Engineer: The target is a bacterial peptide-methionine (R)-S-oxide reductase.

Target sequence: MTDNEWKNKLKPEEYDVLRKEGTERPNSSALNHEKRKGDYLCIGCDNKLFTSEMKFDSGTGWPSFYDYVPGALGFKTDFKIVIPRKEYHCANCGGHHGHVFKDGPEPTGLRYCNNGIVLKFIPRN

Starting nanobody, numbered sequentially along the chain: EVQLVESGGGLVQPGGSLRLSCAASGFHFPERAYSWVRQAPGKGLEWVATIEHNFVLDDYVDSVKGRFTISRDNAKKSLYLQMNSLRAEDTAVYYCARHSYLGMGKPYRGQGTLVTVSS

Predicted complex (target, then binder):
């Protein structure tokens, strides 16, 4: 999909995060407070990235997950703030989603910190 | 007031060693991850090493692996960088940096200490 096709498909704020690696402001996504059972999909391509069972309250102001759907994410090292961060993106469309940190809960010890504006929540009931 | 104060820089010959220290104050030291970053003359900032809050995980830029060791002492609220087998390309101002607790913000950086490696 071309960059123009992405701009046509996505709202400007979604495009800025998903395709240009922008970051939403903390506490800006309703998904911070989403507690229902369901699935979290990439807004760009509907690839299933996380389940509600992987979600936890991190206190950071961004939706947070301790694990991900196998095969759903790709990774790269990011030096935007000088120190390295492990960036992750949708494995299907390459859209940026966030960064993973080693300060998360059991069983993984990891925190996948996601921009909520690029997630689509599908309730399971 | 949050402060990070680096010390231990100086002039050293190639192959020599220095130990840098970073004294922290004004915040709860043990729950944070820390890094050393450096800026060579005329260059941008380069990440050198990171130590996580749990001491189990550390990481280094490839050019210093095997030569530099990052460590911390939570009781003394201090961060250290042991630098061995120094080379001319290690010449830089070295800064300690406290990682953002949220992981999305820029790290808080001290004033720096100059290391010069020269014959």
């Amino acid at each position: 999909m071309t960059d123009n096709e992405w701009k046509n498909k996505l709202k400007p704020e979604e495009y800025d995060v998903l395709r240009k690696e922008g970051t939403e402001r903390p506490n800006s996504s309703a998904l911070n407070h989403e507690k229902r059972k369901g699935d979290y999909l990439c807004i760009g391509c509907d690839n299933k990235l996380f389940t509600s069972e992987m979600k936890f309250d991190s206190g950071t102001g961004w939706p947070s997950f301790y694990d991900y759907v196998p095969g759903a994410l790709g990774f790269k090292t990011d030096f935007k703030i000088v120190i390295p961060r492990k960036e992750y993106h949708c494995a299907n469309c390459g859209g940026h989603h966030g960064h993973v940190f080693k300060d998360g809960p059991e069983p993984t010890g990891l925190r996948y910190c996601n921009n909520g504006i690029v997630l689509k929540f599908i309730p399971r009931n | 007031e949050v402060q990070l104060v680096e010390s231990g820089g100086g002039l050293v010959q190639p192959g020599g060693s220095l130990r840098l220290s970073c004294a922290a104050s004004g915040f709860h030291f043990p729950e944070r991850a820390y890094s050393w970053v450096r800026q060579a003359p005329g260059k941008g900032l380069e990440w050198v090493a990171t130590i996580e809050h749990n001491f189990v995980l550390d990481d280094y830029v490839d050019s210093v692996k095997g030569r530099f060791t990052i460590s911390r002492d939570n009781a003394k609220k201090s961060l250290y960088l042991q630098m061995n087998s120094l080379r001319a390309e290690d010449t830089a101002v070295y800064y300690c940096a406290r990682h953002s607790y949220l992981g999305m913000g820029k790290p808080y950086r001290g004033q720096g200490t100059l290391v010069t490696v020269s014959s």

Analyst: All structures and binding effects discussed here are inferred by computation, not measured.

Engineer: Does A33E, in CDR1, make the nanobody a weaker binder?

Analyst: No, predicted binding is about the same. Neither alanine nor glutamate makes steady contact with the target in this design, and elsewhere the binder's L57 stops resting against target K102. The starting design remains the incumbent.

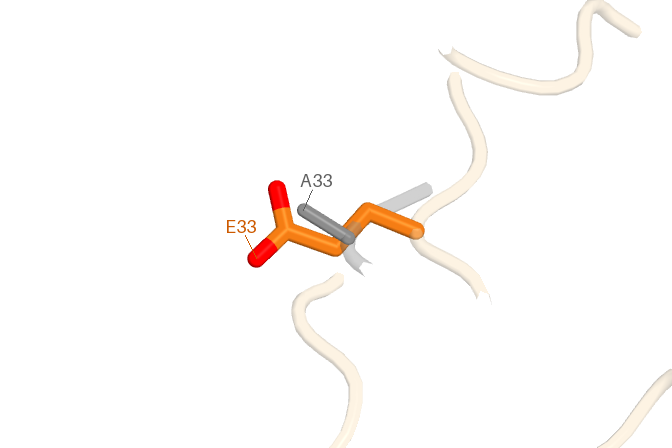
A33E, with the old side chain in gray and the new in orange; target residues, blue in close-ups, are too distant to be drawn. Only one of the repeated predictions is pictured each time, with dashes for its possible hydrogen bonds; the description keeps to bonds found in a majority of the models.

Engineer: Does binding survive P107F, in CDR3, intact?

Analyst: No, it is predicted to weaken. The binder's P107 lies against target I81 and I83, whereas the phenylalanine design cannot be placed reliably on the target. The larger ring may fit poorly, or CDR3 may need proline's constrained backbone. P107 stays.

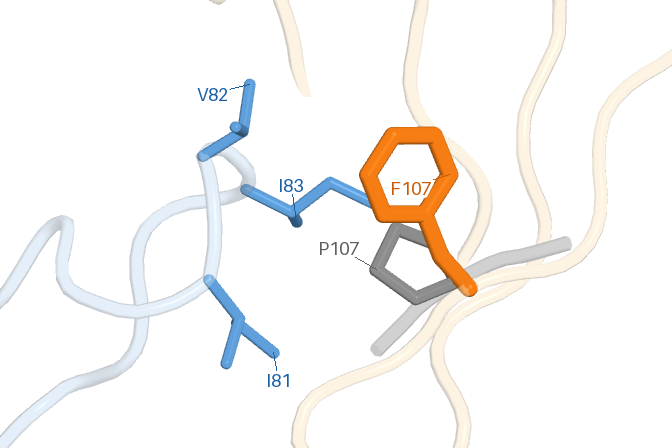
P107F beside target I81, V82 and I83.

Engineer: Is S100P, also in CDR3, expected to keep, gain or lose binding?

Analyst: It is likely to gain. Serine has no steady partner, while proline meets target I81, plausibly adding hydrophobic contact and stiffening the loop. The gain comes even though binder W47 loses touch with target I83, and binder M104 with target F101. This design becomes the incumbent.

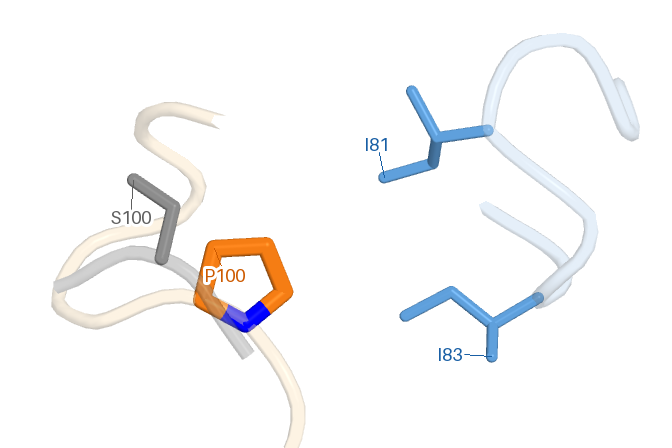
S100P with target I81 and I83.

Engineer: Does E52I, in CDR2, weaken binding?

Analyst: Yes, the predicted loss is large. The binder's E52 only grazes target K102, yet with isoleucine no dependable binding arrangement emerges. A negative charge near that lysine may matter more than the light contact suggests. The incumbent keeps E52.

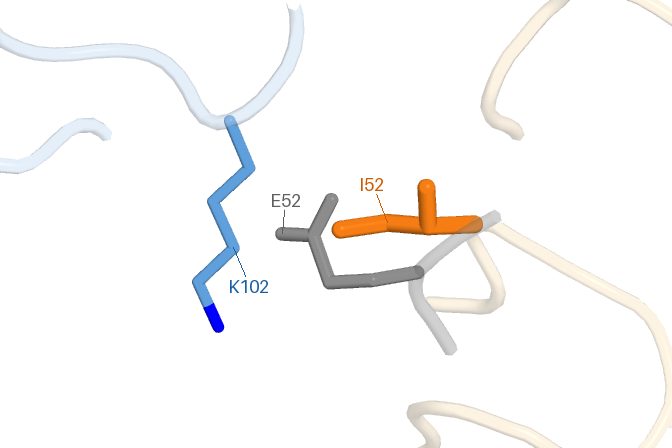
E52I near target K102.

Engineer: Does binding come through T50Y, in the same loop, intact?

Analyst: No, it is computed to be far weaker. The binder's T50 just brushes target P84, and the tyrosine design has no convincing placement. There may be too little room for an aromatic ring where a small side chain fits. T50 stays.

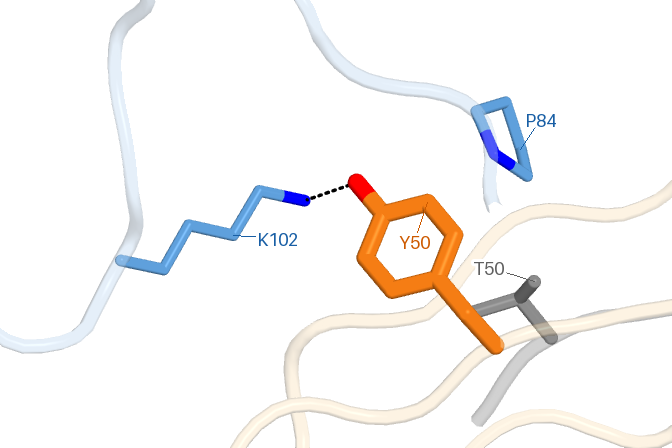
T50Y with target P84 and K102.

Engineer: Should H99I, in CDR3, keep, gain or lose binding?

Analyst: It is likely to lose binding. The binder's H99 presses against target I83, and with isoleucine the complex becomes uncertain. A hydrophobic neighbor does not guarantee that a more hydrophobic residue helps; histidine's flat shape or polar atoms may matter. H99 is retained.

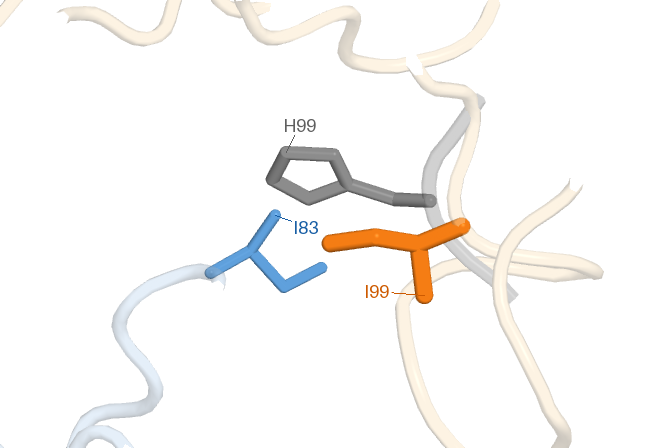
H99I laid onto the earlier design's pose, beside target I83.

Engineer: Does F55L, in CDR2, make this a weaker binder?

Analyst: No, modelled binding is essentially unchanged. Neither phenylalanine nor leucine steadily touches the target, which probably explains why the ring is dispensable. The substitution is not carried forward.

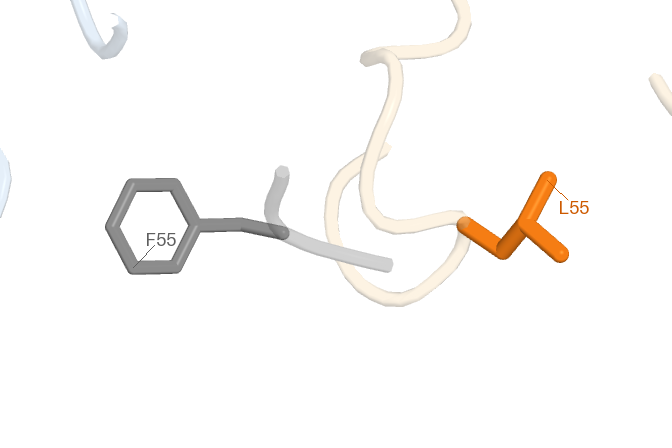
F55L with the old binder laid onto the new pose and no target residue near enough to draw.

Engineer: Does binding survive nearby L57F?

Analyst: Yes, it is predicted to stay roughly intact. The binder's leucine has only a glancing contact with target K102, and phenylalanine has no lasting one, so little seems to be at stake. The incumbent stands.

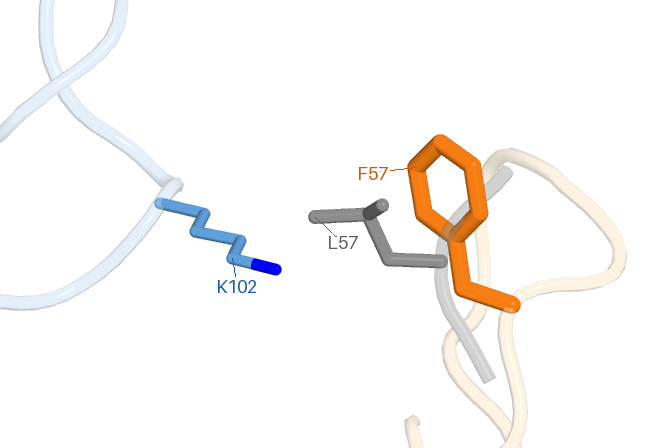
L57F near target K102.

Engineer: What is expected of H53Y, in CDR2: binding kept, gained or lost?

Analyst: Most likely kept. In the incumbent, histidine skims target K102; tyrosine skims both K102 and D103 of the target. The larger ring appears to remain at the margin of the interface, and it is not adopted.

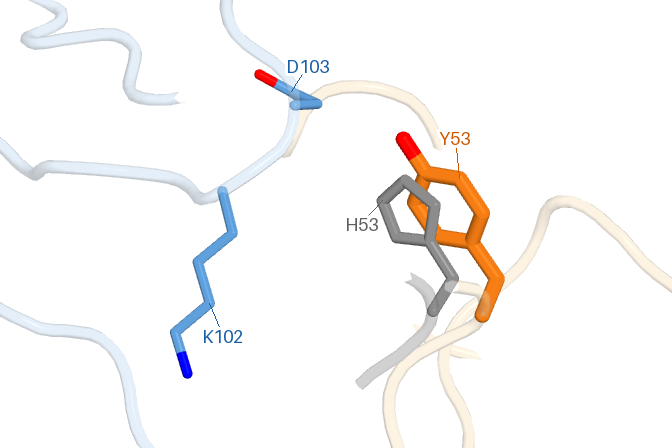
H53Y with target K102 and D103.

Engineer: Does G103P, in CDR3, weaken the binder?

Analyst: No, it is predicted to bind more strongly. Glycine only brushes target F101 and R111. Proline settles against target W62 and C113, and its backbone hydrogen-bonds to target R85.

Its neighbors adjust too. Binder L102 gains contact with target W62, binder M104 gains contact with target T23, and the backbone hydrogen bond to target R111 passes from binder L102 to Y101. Proline may both fill a nonpolar space and hold the loop in a useful shape. G103P joins S100P in the incumbent.

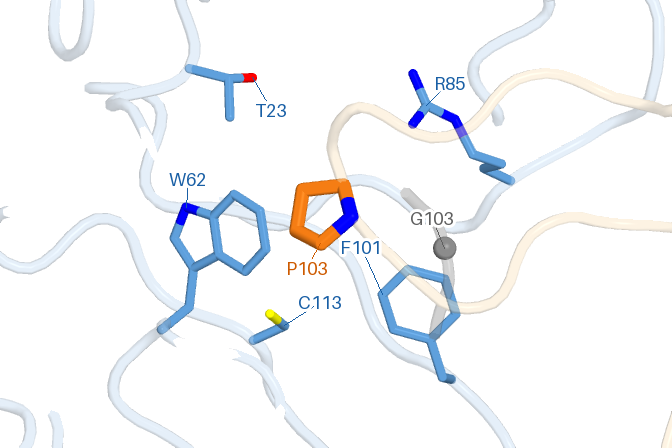
G103P with the old binder laid onto the new pose, among target T23, W62, R85, F101 and C113.

Engineer: Does binding survive M104P, at the next position, intact?

Analyst: No, predicted binding falls sharply. Methionine reaches target T23 and W62, whereas proline keeps only W62. The short ring probably lacks the reach, and a second consecutive proline may also distort the loop. M104 stays.

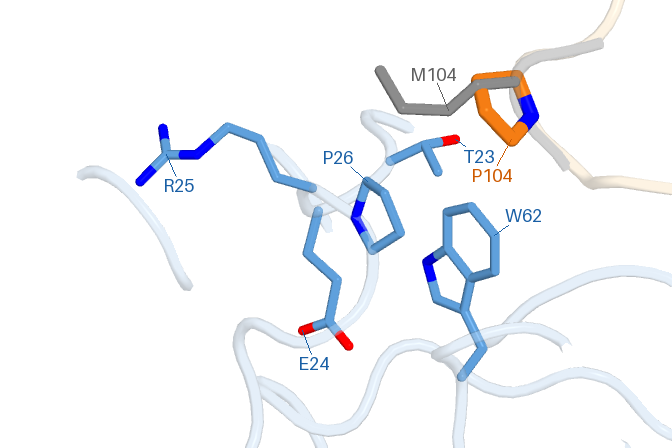
M104P with target T23, E24, R25, P26 and W62.

Engineer: On the present incumbent, is A33E expected to keep, gain or lose binding?

Analyst: This time it is likely to gain. Alanine has no steady contact, but glutamate now forms a salt bridge with target K102. Binder E52 gains a salt bridge to the same lysine, and binder W47 comes against target V82.

The same substitution is neutral on the starting design, so the two added CDR3 prolines may seat the nanobody where the glutamate can reach its partner. A33E is carried forward with them.

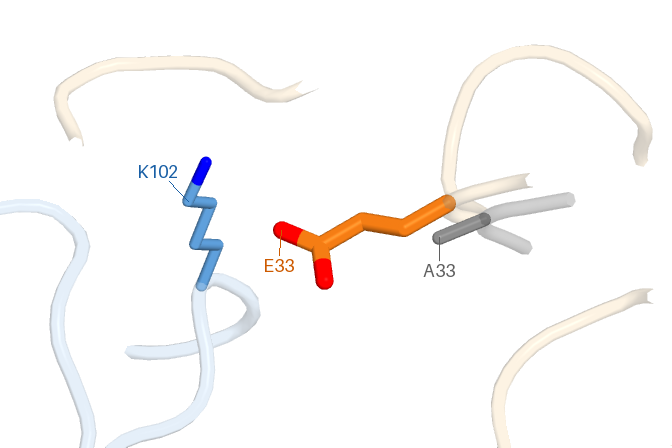
A33E beside target K102.

Engineer: Does P103Y make the nanobody a weaker binder?

Analyst: Yes, far weaker in the prediction. The incumbent's P103 nestles against target W62, F101 and C113, with a backbone hydrogen bond to target R85. Tyrosine lies against target I83, R85 and F101, giving up W62, C113 and that bond. Binder E52 also loses its packing against target K102. The ring seems too large for proline's niche, and P103 stays.

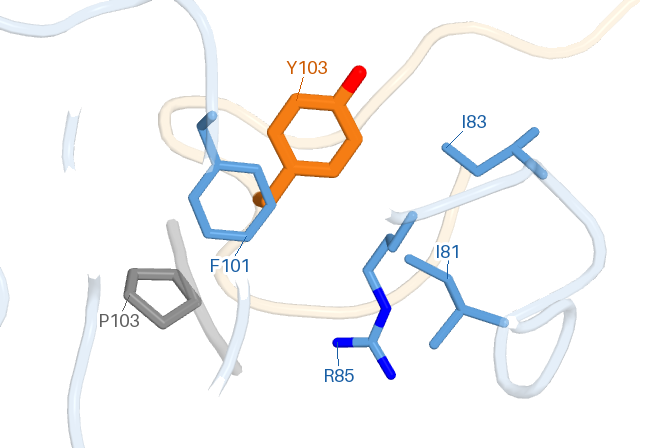
P103Y with the old binder laid onto the new pose, showing target I81, I83, R85 and F101.

Engineer: Does binding hold up under P103M?

Analyst: No, it is modelled as much weaker. Like tyrosine, methionine touches target I83, R85 and F101, without proline's W62 and C113 contacts or its hydrogen bond. The nanobody also shifts: its L57 meets target R85 and K86, but its S35 leaves target I83, and its E52 loses both packing and the salt bridge with target K102. A flexible hydrophobic chain apparently cannot stand in for proline. The incumbent is unchanged.

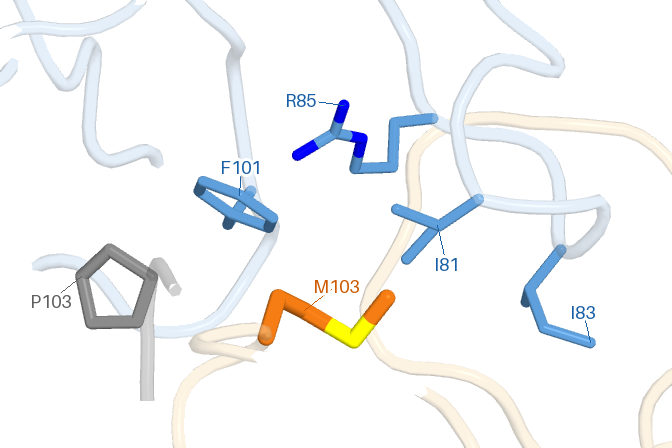
P103M with the old binder laid onto the new pose, alongside target I81, I83, R85 and F101.

Engineer: Would P107Y keep, gain or lose binding?

Analyst: It is likely to lose a great deal. Both proline and tyrosine lie against target I81 and I83, so the contacts do not explain the loss. Taken with P107F, it suggests that proline's compactness or backbone constraint matters here. P107 is kept.

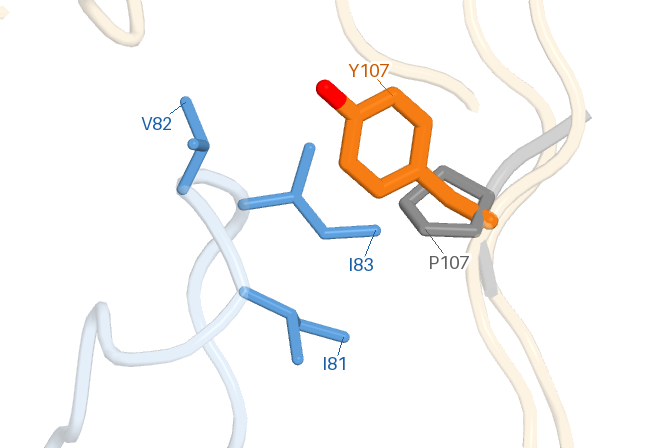
P107Y beside target I81, V82 and I83.

Engineer: Does P103T weaken binding?

Analyst: Yes, a large drop is predicted. Proline's contacts with target W62, F101, C113 and R85 give way to a complex with no trustworthy arrangement. Threonine is small, so bulk alone is unlikely to account for the losses at this position. Proline's ring and its hold on the backbone are a better explanation, and it stays.

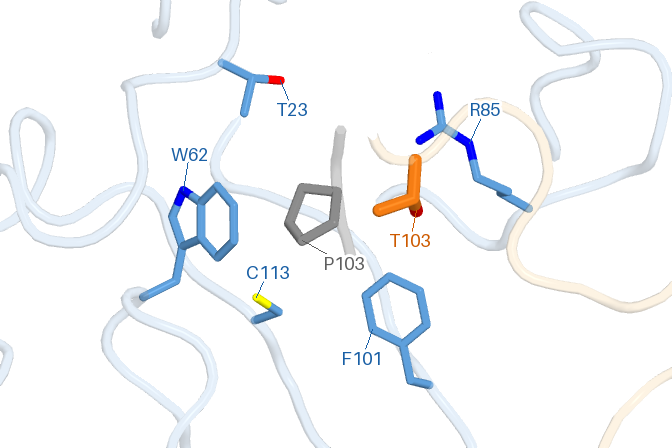
P103T laid onto the earlier design's pose, among target T23, W62, R85, F101 and C113.

Engineer: Does binding survive E33F intact?

Analyst: No, it is expected to weaken greatly. Phenylalanine cannot form glutamate's salt bridge with target K102, and the design cannot be positioned with confidence. Since alanine is tolerated here, aromatic bulk may add to the cost of losing the charge. E33 stays.

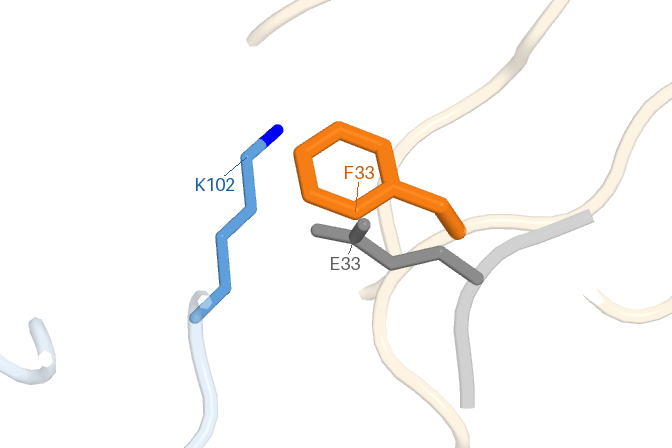
E33F laid onto the earlier design's pose, near target K102.

Engineer: Which design is best overall?

Analyst: A33E/S100P/G103P. It is predicted to bind far better than the starting nanobody, with moderate confidence in the modelled interface.

Its sequence: EVQLVESGGGLVQPGGSLRLSCAASGFHFPEREYSWVRQAPGKGLEWVATIEHNFVLDDYVDSVKGRFTISRDNAKKSLYLQMNSLRAEDTAVYYCARHPYLPMGKPYRGQGTLVTVSS

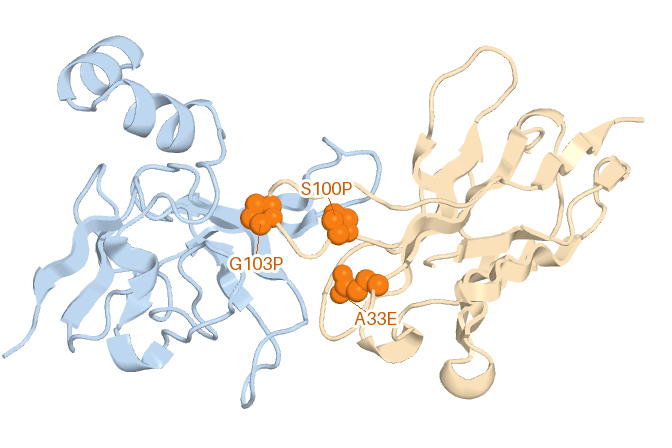
The whole final complex, with the target pale blue, the binder pale orange and the side chains of A33E/S100P/G103P as orange spheres.

Engineer: What does this target want from a binder?

Analyst: The predictions favor contact in three areas. Around target W62, they favor proline at binder position 103, which also meets target F101 and C113. On either side are longer hydrophobic chains: binder L102 against target T60 and W62, and binder M104 against target T23, R25 and W62. The backbones of binder Y101 and P103 hydrogen-bond to target R111 and R85, respectively.

Along the target's hydrophobic loop from F79 to P84, they favor prolines at binder positions 100 and 107, histidine at 99 and the small threonine at 50. The binder's S35 and framework residues V37, L45 and W47 complete that surface, though no substitution tests them.

At target K102, they favor negative charge from binder E33 and E52, with the benefit of E33 appearing only in the design that carries the added prolines.

The substitutions at binder positions 53, 55 and 57 make little predicted difference. The predictions argue against aromatic residues at 33, 50 and 107, isoleucine at 52 or 99, replacing P103, and putting proline at 104, where methionine's reach appears to matter.